# Reading an arginine-rich site: what an antibody needs against a DUF4431 protein

Three arginines crowd the middle of this site, and each carries a positive charge that a binder must answer. Target R76, R78 and R82 sit between two less polar areas, one around target F68 and C69, the other around target A113, G115 and P121. A good partner therefore has to supply negative charge, hydrogen bonds and greasy surface, each in its proper place.

The target is the DUF4431 domain-containing protein from Escherichia albertii, possibly shown as a single domain. The binder is an antibody Fv with a heavy and a light chain. Every structure and every outcome here is computed; nothing has been measured.

Target sequence: MAASPGEGYWNGSLHHDPLFSTTLAKVALQREQRCAREGDTLSVTGLLHQKGEGKSAYWIITPDKPLFCVRDVDTRGRNWNRQLQLVLTADERSALRYLLDKSVVVGGDLFLALGDMHHTPLLLDNIFILT

Starting design, heavy then light chain: VH: EVKLEESGGGLVQPGGSMKLSCAASGFTFEDNYMDWVRQSPEKGLEWVAEIEPKGAEYAIHYAESVKGRFTVSRDDSKSSVYLQMNSLRAEDTGIYYCSGYDDEYWGQGTLVTVSA VL: QVVLTQSPGIMSASPGEKVTITCSASSSVLFMYWFQQKPGTSPKLWIYSTSNLESGVPARFRGSGSGTSYSLTISRMEAEDAATYYCQQSKNRIVTFGGGTKLEIK

Computed backbone of the complex, before any changes:
Amino acid sequence: MAASPGEGYWNGSLHHDPLFSTTLAKVALQREQRCAREGDTLSVTGLLHQKGEGKSAYWIITPDKPLFCVRDVDTRGRNWNRQLQLVLTADERSALRYLLDKSVVVGGDLFLALGDMHHTPLLLDNIFILT
Amino acid sequence: EVKLEESGGGLVQPGGSMKLSCAASGFTFEDNYMDWVRQSPEKGLEWVAEIEPKGAEYAIHYAESVKGRFTVSRDDSKSSVYLQMNSLRAEDTGIYYCSGYDDEYWGQGTLVTVSA
Amino acid sequence: QVVLTQSPGIMSASPGEKVTITCSASSSVLFMYWFQQKPGTSPKLWIYSTSNLESGVPARFRGSGSGTSYSLTISRMEAEDAATYYCQQSKNRIVTFGGGTKLEIK
């Protein structure tokens, strides 16, 4: 039985549940309106990379088109908007490693760097895959 | 190739005015913030002003030392950024650079000398 | 605003020698940037977001630090590394630079 778009049903197809469909429509609308801000759910198309190794490893997405307008970013310079760190658990990184070094569409909630574990000024939390 | 080219510097008396220009090419100018930075032997490098791109509604930030006297502006159709300097003081003397593309590229600078 | 204090102001190093330049911030910042400037030229972005080398920067350079203490390190000095190095930060969109460190070759 094929799952309908927008439903919570899945059977072995990890990345195509109904939440992805609903979130995609919401993210597309937000991209067309105004400056992004902390808490917004965004869709980002770009190259997925791992930085560092072992326990200090973190993942970034390098957007095809950087965010041009983000409210309240309190630092700048190169890489203020050209790489976004993705907040992922170890299990999520293991599950998504097949996407490394590939162009992906990633959804997540924007937040701004607060401390030493934040390697880019802009980050995405609550990650989901749209492709 | 990215190129930034400042112009408009010269000699001016204290209290005078001067307008600097910076012409940019080789990158998507309208998507990038632009800066003015000056340099003198006495103070080293000193940031002057920033103007954000259209997507950030051209928001502007000034160094405290120039606020109220300097006005930054940009013209995206000409890929140019400008610095209007009024009420000039001797301490404003220096080489003025524009920088862009996230501070990766700087022009050659234009000398401003404020001298009685 | 955040005051950046670089140390030393001037230093000399022999070829192959390890060089460390420090940048101390008057209050905590999240990211530090470094620029290289040679006489008669404009500054060049060298290290961004504390530890990332700009394209074309030799791998012997390293940036590190957090909070109020940052450094630029050259593992083995080369003659072409002689220049003035500036640190920079932009907390609250107010940009400040360090006073510079003039690095000379012996």

Residues are numbered sequentially along each chain, not by an antibody scheme. In the starting model, heavy D35 and E50 form salt bridges with target R76, heavy D102 with target R82, and heavy E104 and light E54 with target R78. Light F31 lies against target A113 and P121. This design is the first reference, and a variant replaces it only if it is predicted to do better.

## The heavy CDR-H2 tip and the light CDR-L3 centre

What happens when P53, in heavy CDR-H2, becomes an aspartate in the variant heavy P53D?

Result: The model predicts a large loss of binding, so the reference stays. Heavy P53 makes only slight contact with target F68, and the variant gets no reliable placement. A charged group probably suits the neighbourhood of a phenylalanine poorly, though so small a contact does not explain so large a drop.

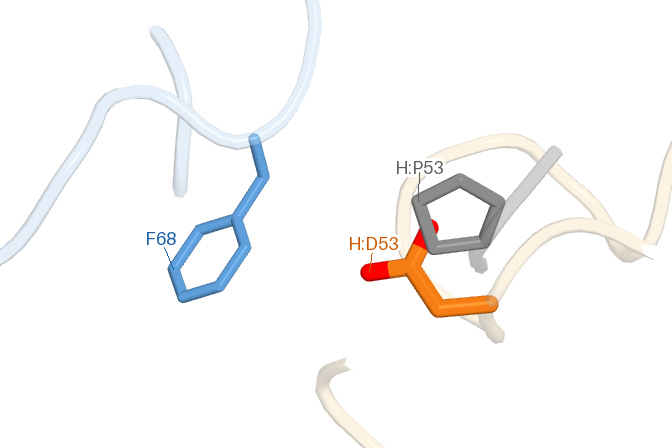
Heavy P53D near target F68, with the old side chain in gray, the new one in orange and the target in blue. These views use one predicted model apiece and draw its polar contacts as dashes; the text goes by what most predictions agree on, which may be fewer bonds.

Light S90 lies in CDR-L3. Does the variant light S90A, which trims away only a hydroxyl, change much?

Result: This variant is far less likely to bind, by the model, and the reference is kept. The serine side chain hydrogen-bonds to target T75 and to the backbone of target R76, and it also rests against R76. Alanine cannot make those hydrogen bonds, which is the likely reason for the loss. The model offers no trustworthy pose for the variant.

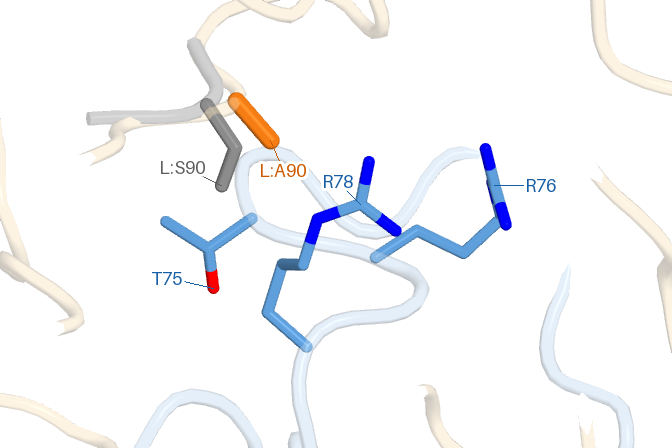
Light S90A beside target T75, R76 and R78.

## The acidic CDR-H3 and its light-chain neighbours

The next variant joins three replacements, heavy D102R/light Y33F/light S90N, in CDR-H3, CDR-L1 and CDR-L3. How does the trio fare?

Result: Predicted binding is much weaker, and the reference does not change. Heavy D102 pairs with target R82, light Y33 hydrogen-bonds to the backbone of target R76 and R78, and light S90 makes the bonds described above. The new complex cannot be placed with confidence. Swapping an acid for a base beside arginines plausibly hurts, but the trio does not show which replacement matters most.

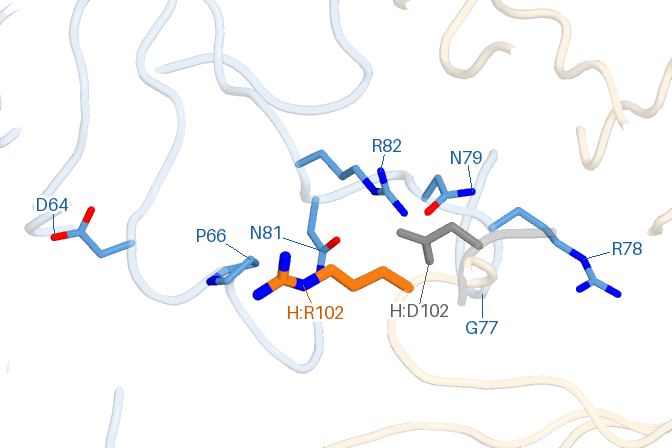
Heavy D102R, from the three-part variant, near target G77, R78 and R82.

Now consider heavy E50R/heavy Y101W/light N92D, spread over CDR-H2, CDR-H3 and CDR-L3. Is this mixture of charge and size changes helpful?

Result: The variant is predicted to impair binding severely, leaving the reference in place. In the reference, heavy E50 forms a salt bridge with target R76, heavy Y101 lies against target R82, and light N92 shares a backbone-to-backbone hydrogen bond with target D74. No dependable arrangement emerges for the variant. Arginine at heavy 50 would probably repel R76, although the three effects cannot be separated.

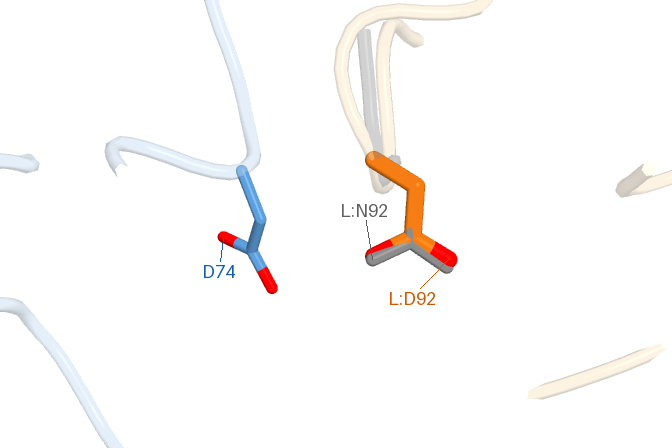
Light N92D, from the three-part variant, near target D74, with the variant laid onto the earlier design's pose.

Heavy D103 is also in CDR-H3. What does the single replacement heavy D103S do, keeping the side chain small but removing its charge?

Result: There is a predicted loss, plain rather than large, and the reference stands. Heavy D103 makes only light contact with target R76 and G77, and the variant's own pose is uncertain. Losing a negative charge close to an arginine may be the cost.

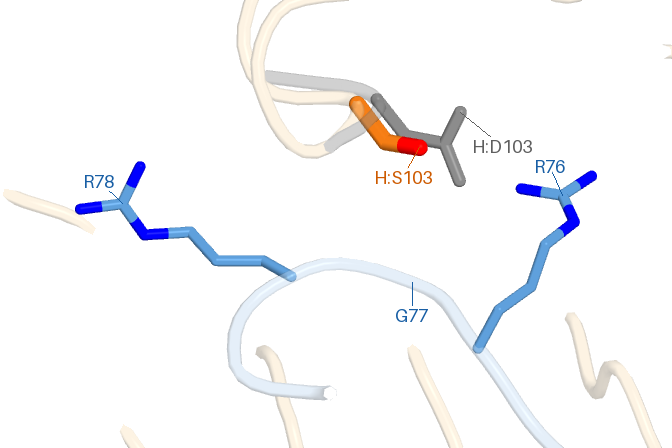
Heavy D103S near target R76, G77 and R78, with the variant laid onto the earlier design's pose.

Heavy D102R returns with different partners in heavy D102R/light Y48F/light V95T. Light Y48 is a framework residue and light V95 is in CDR-L3. Does the new company alter the answer?

Result: The variant is less likely to bind, by the model, and is not carried forward. This time there is a pose to read, and it has shifted. Heavy R102 hydrogen-bonds to the backbone of target F68 and lies against target G77, R78 and W80, but the salt bridge with target R82 is gone. Light F48 keeps its predecessor's packing on target R78 and N79, while light T95 gains a hydrogen bond to target R76, as does light S90. Light Y33 and L45 lose their packing on R78, and Y33 also loses its hydrogen bond to that residue's backbone. The lost charge pairing may outweigh the new bonds, but the shared change leaves the blame open.

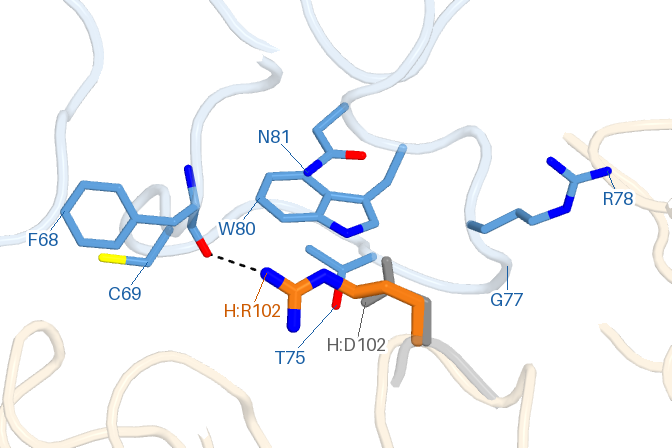
Heavy D102R, from the three-part variant, near target F68, G77, R78 and W80, with the old binder laid onto the new pose.

## The light-chain CDR-L1 and CDR-L3 loops

Light F31 sits in CDR-L1. Could the variant light F31Y, which keeps the ring and adds a hydroxyl, serve as well?

Result: A large predicted loss follows, and the reference remains. Phenylalanine packs against target T75, A113, H119, T120 and P121. The variant has no pose firm enough to interpret, but the added polar group may fit badly in this packed setting.

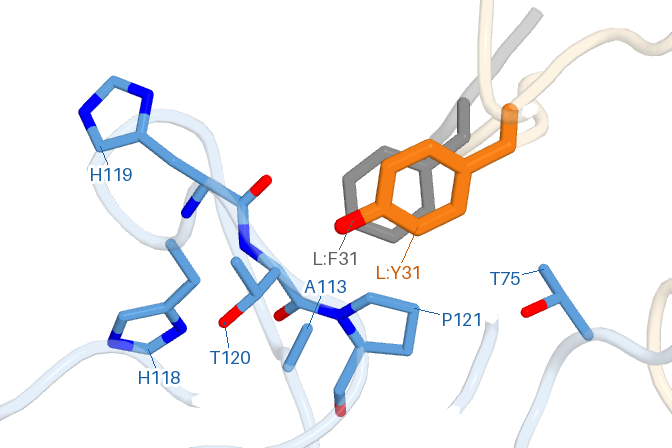
Light F31Y among target T75, A113, H119, T120 and P121.

Light K91 is in CDR-L3. What follows from light K91H, which exchanges a long basic chain for an imidazole ring?

Result: The model rates this variant as a weaker binder, by a plain margin, so the reference holds. Both lysine and histidine only graze target D74. Elsewhere, heavy E57 gains a salt bridge with target R71, and light R93 gains a hydrogen bond to the backbone of target V73. These contacts do not explain the loss.

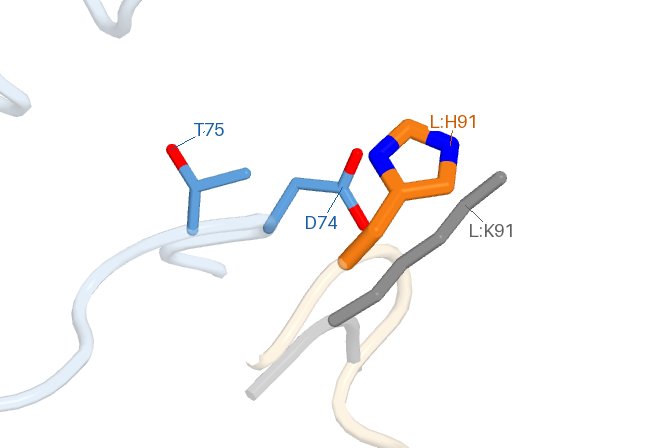
Light K91H near target D74 and T75.

Back at light F31, the variant light F31I keeps the position greasy but removes the ring. Is greasiness enough?

Result: Binding is again predicted to be far weaker, with no change of reference. The same packing against target T75, A113, H119, T120 and P121 is at stake, and the isoleucine version has no settled pose. Taken with the tyrosine variant, this suggests that the site favours an aromatic ring without a hydroxyl.

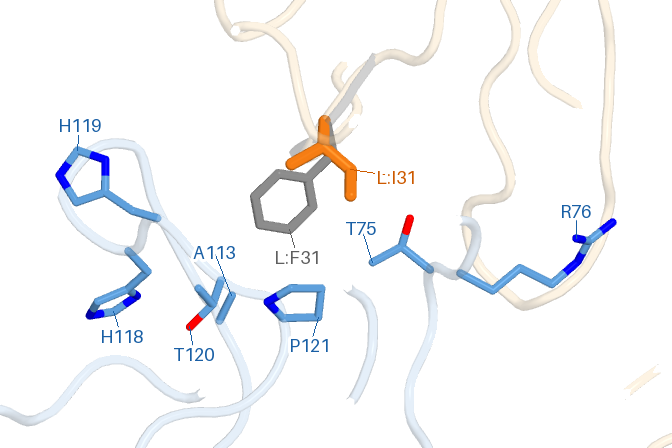
Light F31I near target A113, H119 and P121, with the variant laid onto the earlier design's pose.

## Across both chains around R76

The variant heavy Y33F/heavy D103G/light R93F touches CDR-H1, CDR-H3 and CDR-L3. Does a less polar surround suit this region?

Result: By the model's estimate this is a much poorer binder, and the reference is unchanged. Heavy Y33 hydrogen-bonds to target R76 and to the backbone of target G77, heavy D103 lightly touches both residues, and light R93 packs on R76 despite their like charges. The model reaches no firm pose. Phenylalanine at heavy 33 cannot make the tyrosine's side-chain hydrogen bonds, a probable part of the loss, but the replacements are not isolated.

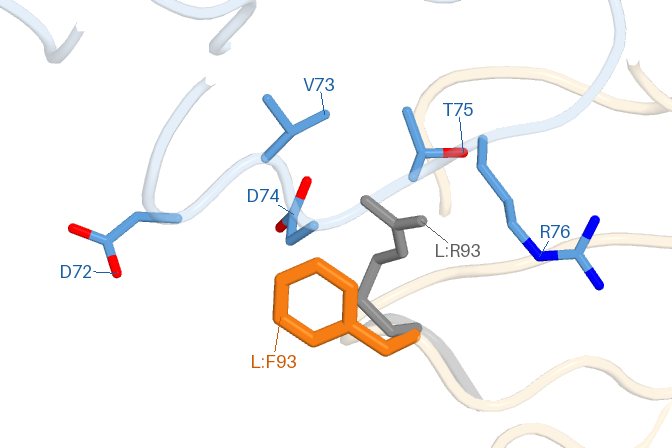
Light R93F, from the three-part variant, near target D74, T75 and R76, with the variant laid onto the earlier design's pose.

Next comes heavy G55V/heavy Y101R/light N92S, in CDR-H2, CDR-H3 and CDR-L3. What do a larger greasy side chain, a new positive charge and a smaller polar group do together?

Result: Predicted binding is stronger, by a plain margin, and this variant becomes the new reference. Heavy G55 barely reaches target C35 and C69, whereas V55 packs on target R34, F68 and C69. Light S92 keeps the backbone pairing with target D74. Heavy R101 ends up near target R78 and R82, a like-charge approach that looks unhelpful by itself, and light Y33 loses its contacts with R78. Heavy E104 now packs on R78. The added greasy contact at heavy 55 may contribute, but no variant tests it alone.

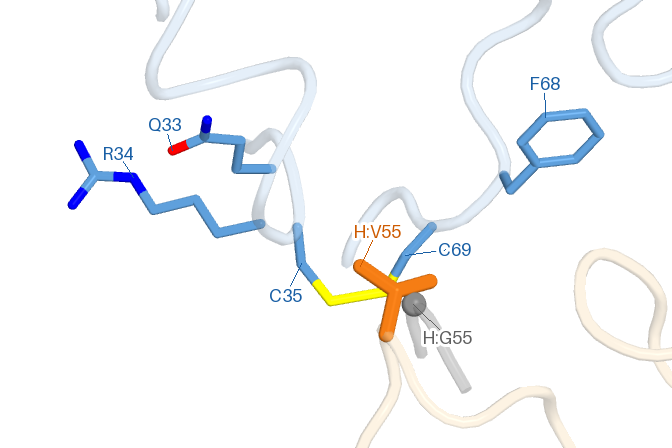
Heavy G55V, from the three-part variant, near target R34, F68 and C69.

## CDR-L1, CDR-L2 and the arginine edge

Against the new reference, how does light L30D/light S92K/light R93F behave, with changes in CDR-L1 and CDR-L3?

Result: The prediction is a steep loss, and the reference is retained. Light L30 packs on target A113, L114 and G115, light S92 bonds through its backbone to target D74, and light R93 packs on target R76. The variant's placement is too uncertain to read. A charged aspartate probably suits the greasy contact at light 30 poorly, though the other two replacements may share the blame.

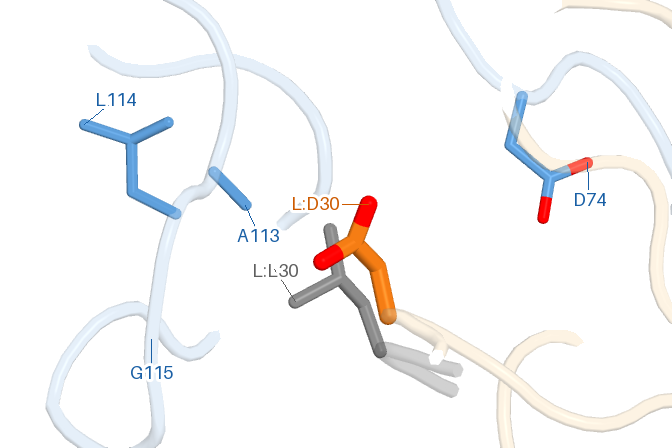
Light L30D, from the three-part variant, near target A113, L114 and G115.

Light E54 is in CDR-L2. What if light E54M trades its negative charge for a flexible, greasy side chain?

Result: The variant is predicted to improve binding, again plainly, and it becomes the reference. Light E54 forms a salt bridge with target R78; M54 gives that up and packs on R78 instead. Heavy E104 gains a salt bridge with target R82, and light Y33 regains its hydrogen bond to the backbone of R78. Methionine can pack on the carbon part of an arginine side chain, which may help offset the lost charge pair.

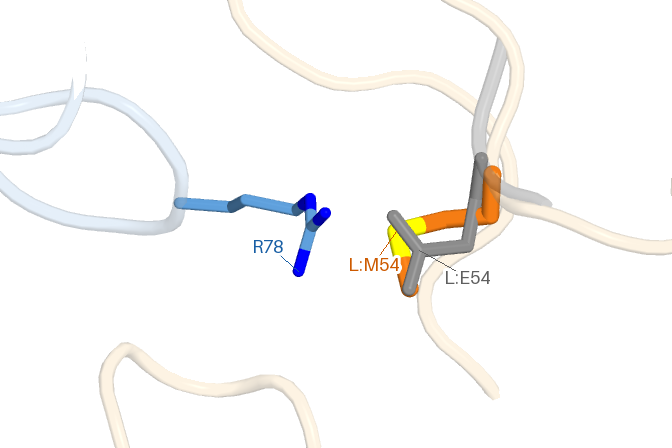
Light E54M against target R78.

Finally, heavy Y33F/heavy D35F/light L30F places three phenylalanines in CDR-H1 and CDR-L1. Does more aromatic surface help the reference?

Result: The model foresees a severe loss, so the reference survives. Heavy Y33 packs on target R76 and hydrogen-bonds to the backbone of target G77, heavy D35 forms a salt bridge with R76, and light L30 packs on target A113, L114 and G115. No credible pose replaces these contacts. Removing the acid that faces R76 is a likely cost, but the variant cannot single it out.

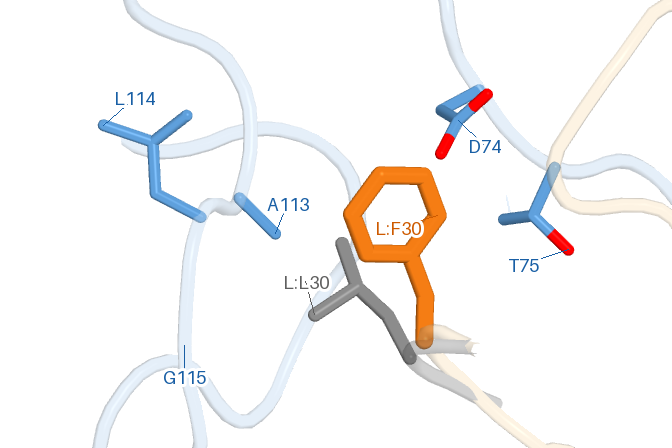
Light L30F, from the three-part variant, near target A113, L114 and G115, with the variant laid onto the earlier design's pose.

## The whole interface

The best design overall is the last reference, which carries heavy G55V/Y101R and light N92S/E54M. It is predicted to bind far better than the starting design, and its modelled interface earns moderate confidence.

Final design, heavy then light chain: VH: EVKLEESGGGLVQPGGSMKLSCAASGFTFEDNYMDWVRQSPEKGLEWVAEIEPKVAEYAIHYAESVKGRFTVSRDDSKSSVYLQMNSLRAEDTGIYYCSGRDDEYWGQGTLVTVSA VL: QVVLTQSPGIMSASPGEKVTITCSASSSVLFMYWFQQKPGTSPKLWIYSTSNLMSGVPARFRGSGSGTSYSLTISRMEAEDAATYYCQQSKSRIVTFGGGTKLEIK

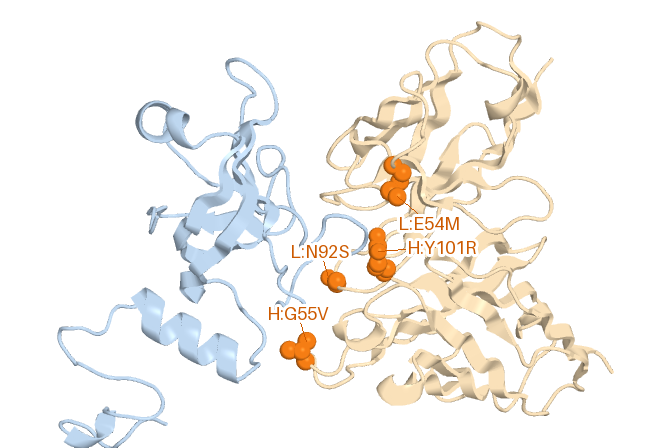
The whole final complex, with the target in pale blue, the binder in pale orange and the side chains that differ from the start as orange spheres.

## What this target wants from a binder

The predictions favor acids facing the arginines. In the final model, heavy D35, E50 and D103 pair with target R76, heavy D102 with target R82, and heavy E104 with both R78 and R82. Replacing D103 alone is predicted to cost binding; the evidence for D35, E50 and D102 comes only from combined variants. Not every acid is needed, since methionine is favored over glutamate at light 54.

Small polar and aromatic groups matter too. Light S90 needs its hydroxyl, and light F31 favors phenylalanine over both tyrosine and isoleucine. The tyrosines at heavy 33 and light 33 are best kept for their hydrogen bonds, although their replacements were never tested alone.

Greasy side chains suit the edges: valine at heavy 55, beside target F68 and C69, and leucine at light 30, beside target A113 and L114. Both lessons rest on combined variants. The same doubt covers heavy R101 and light S92, which arrive with V55, and light R93, whose replacement by phenylalanine appears only in losing combinations.

What to avoid, on these predictions, is an aspartate at heavy 53, a histidine at light 91, and, more tentatively, an arginine in place of the acids at heavy 50 or 102.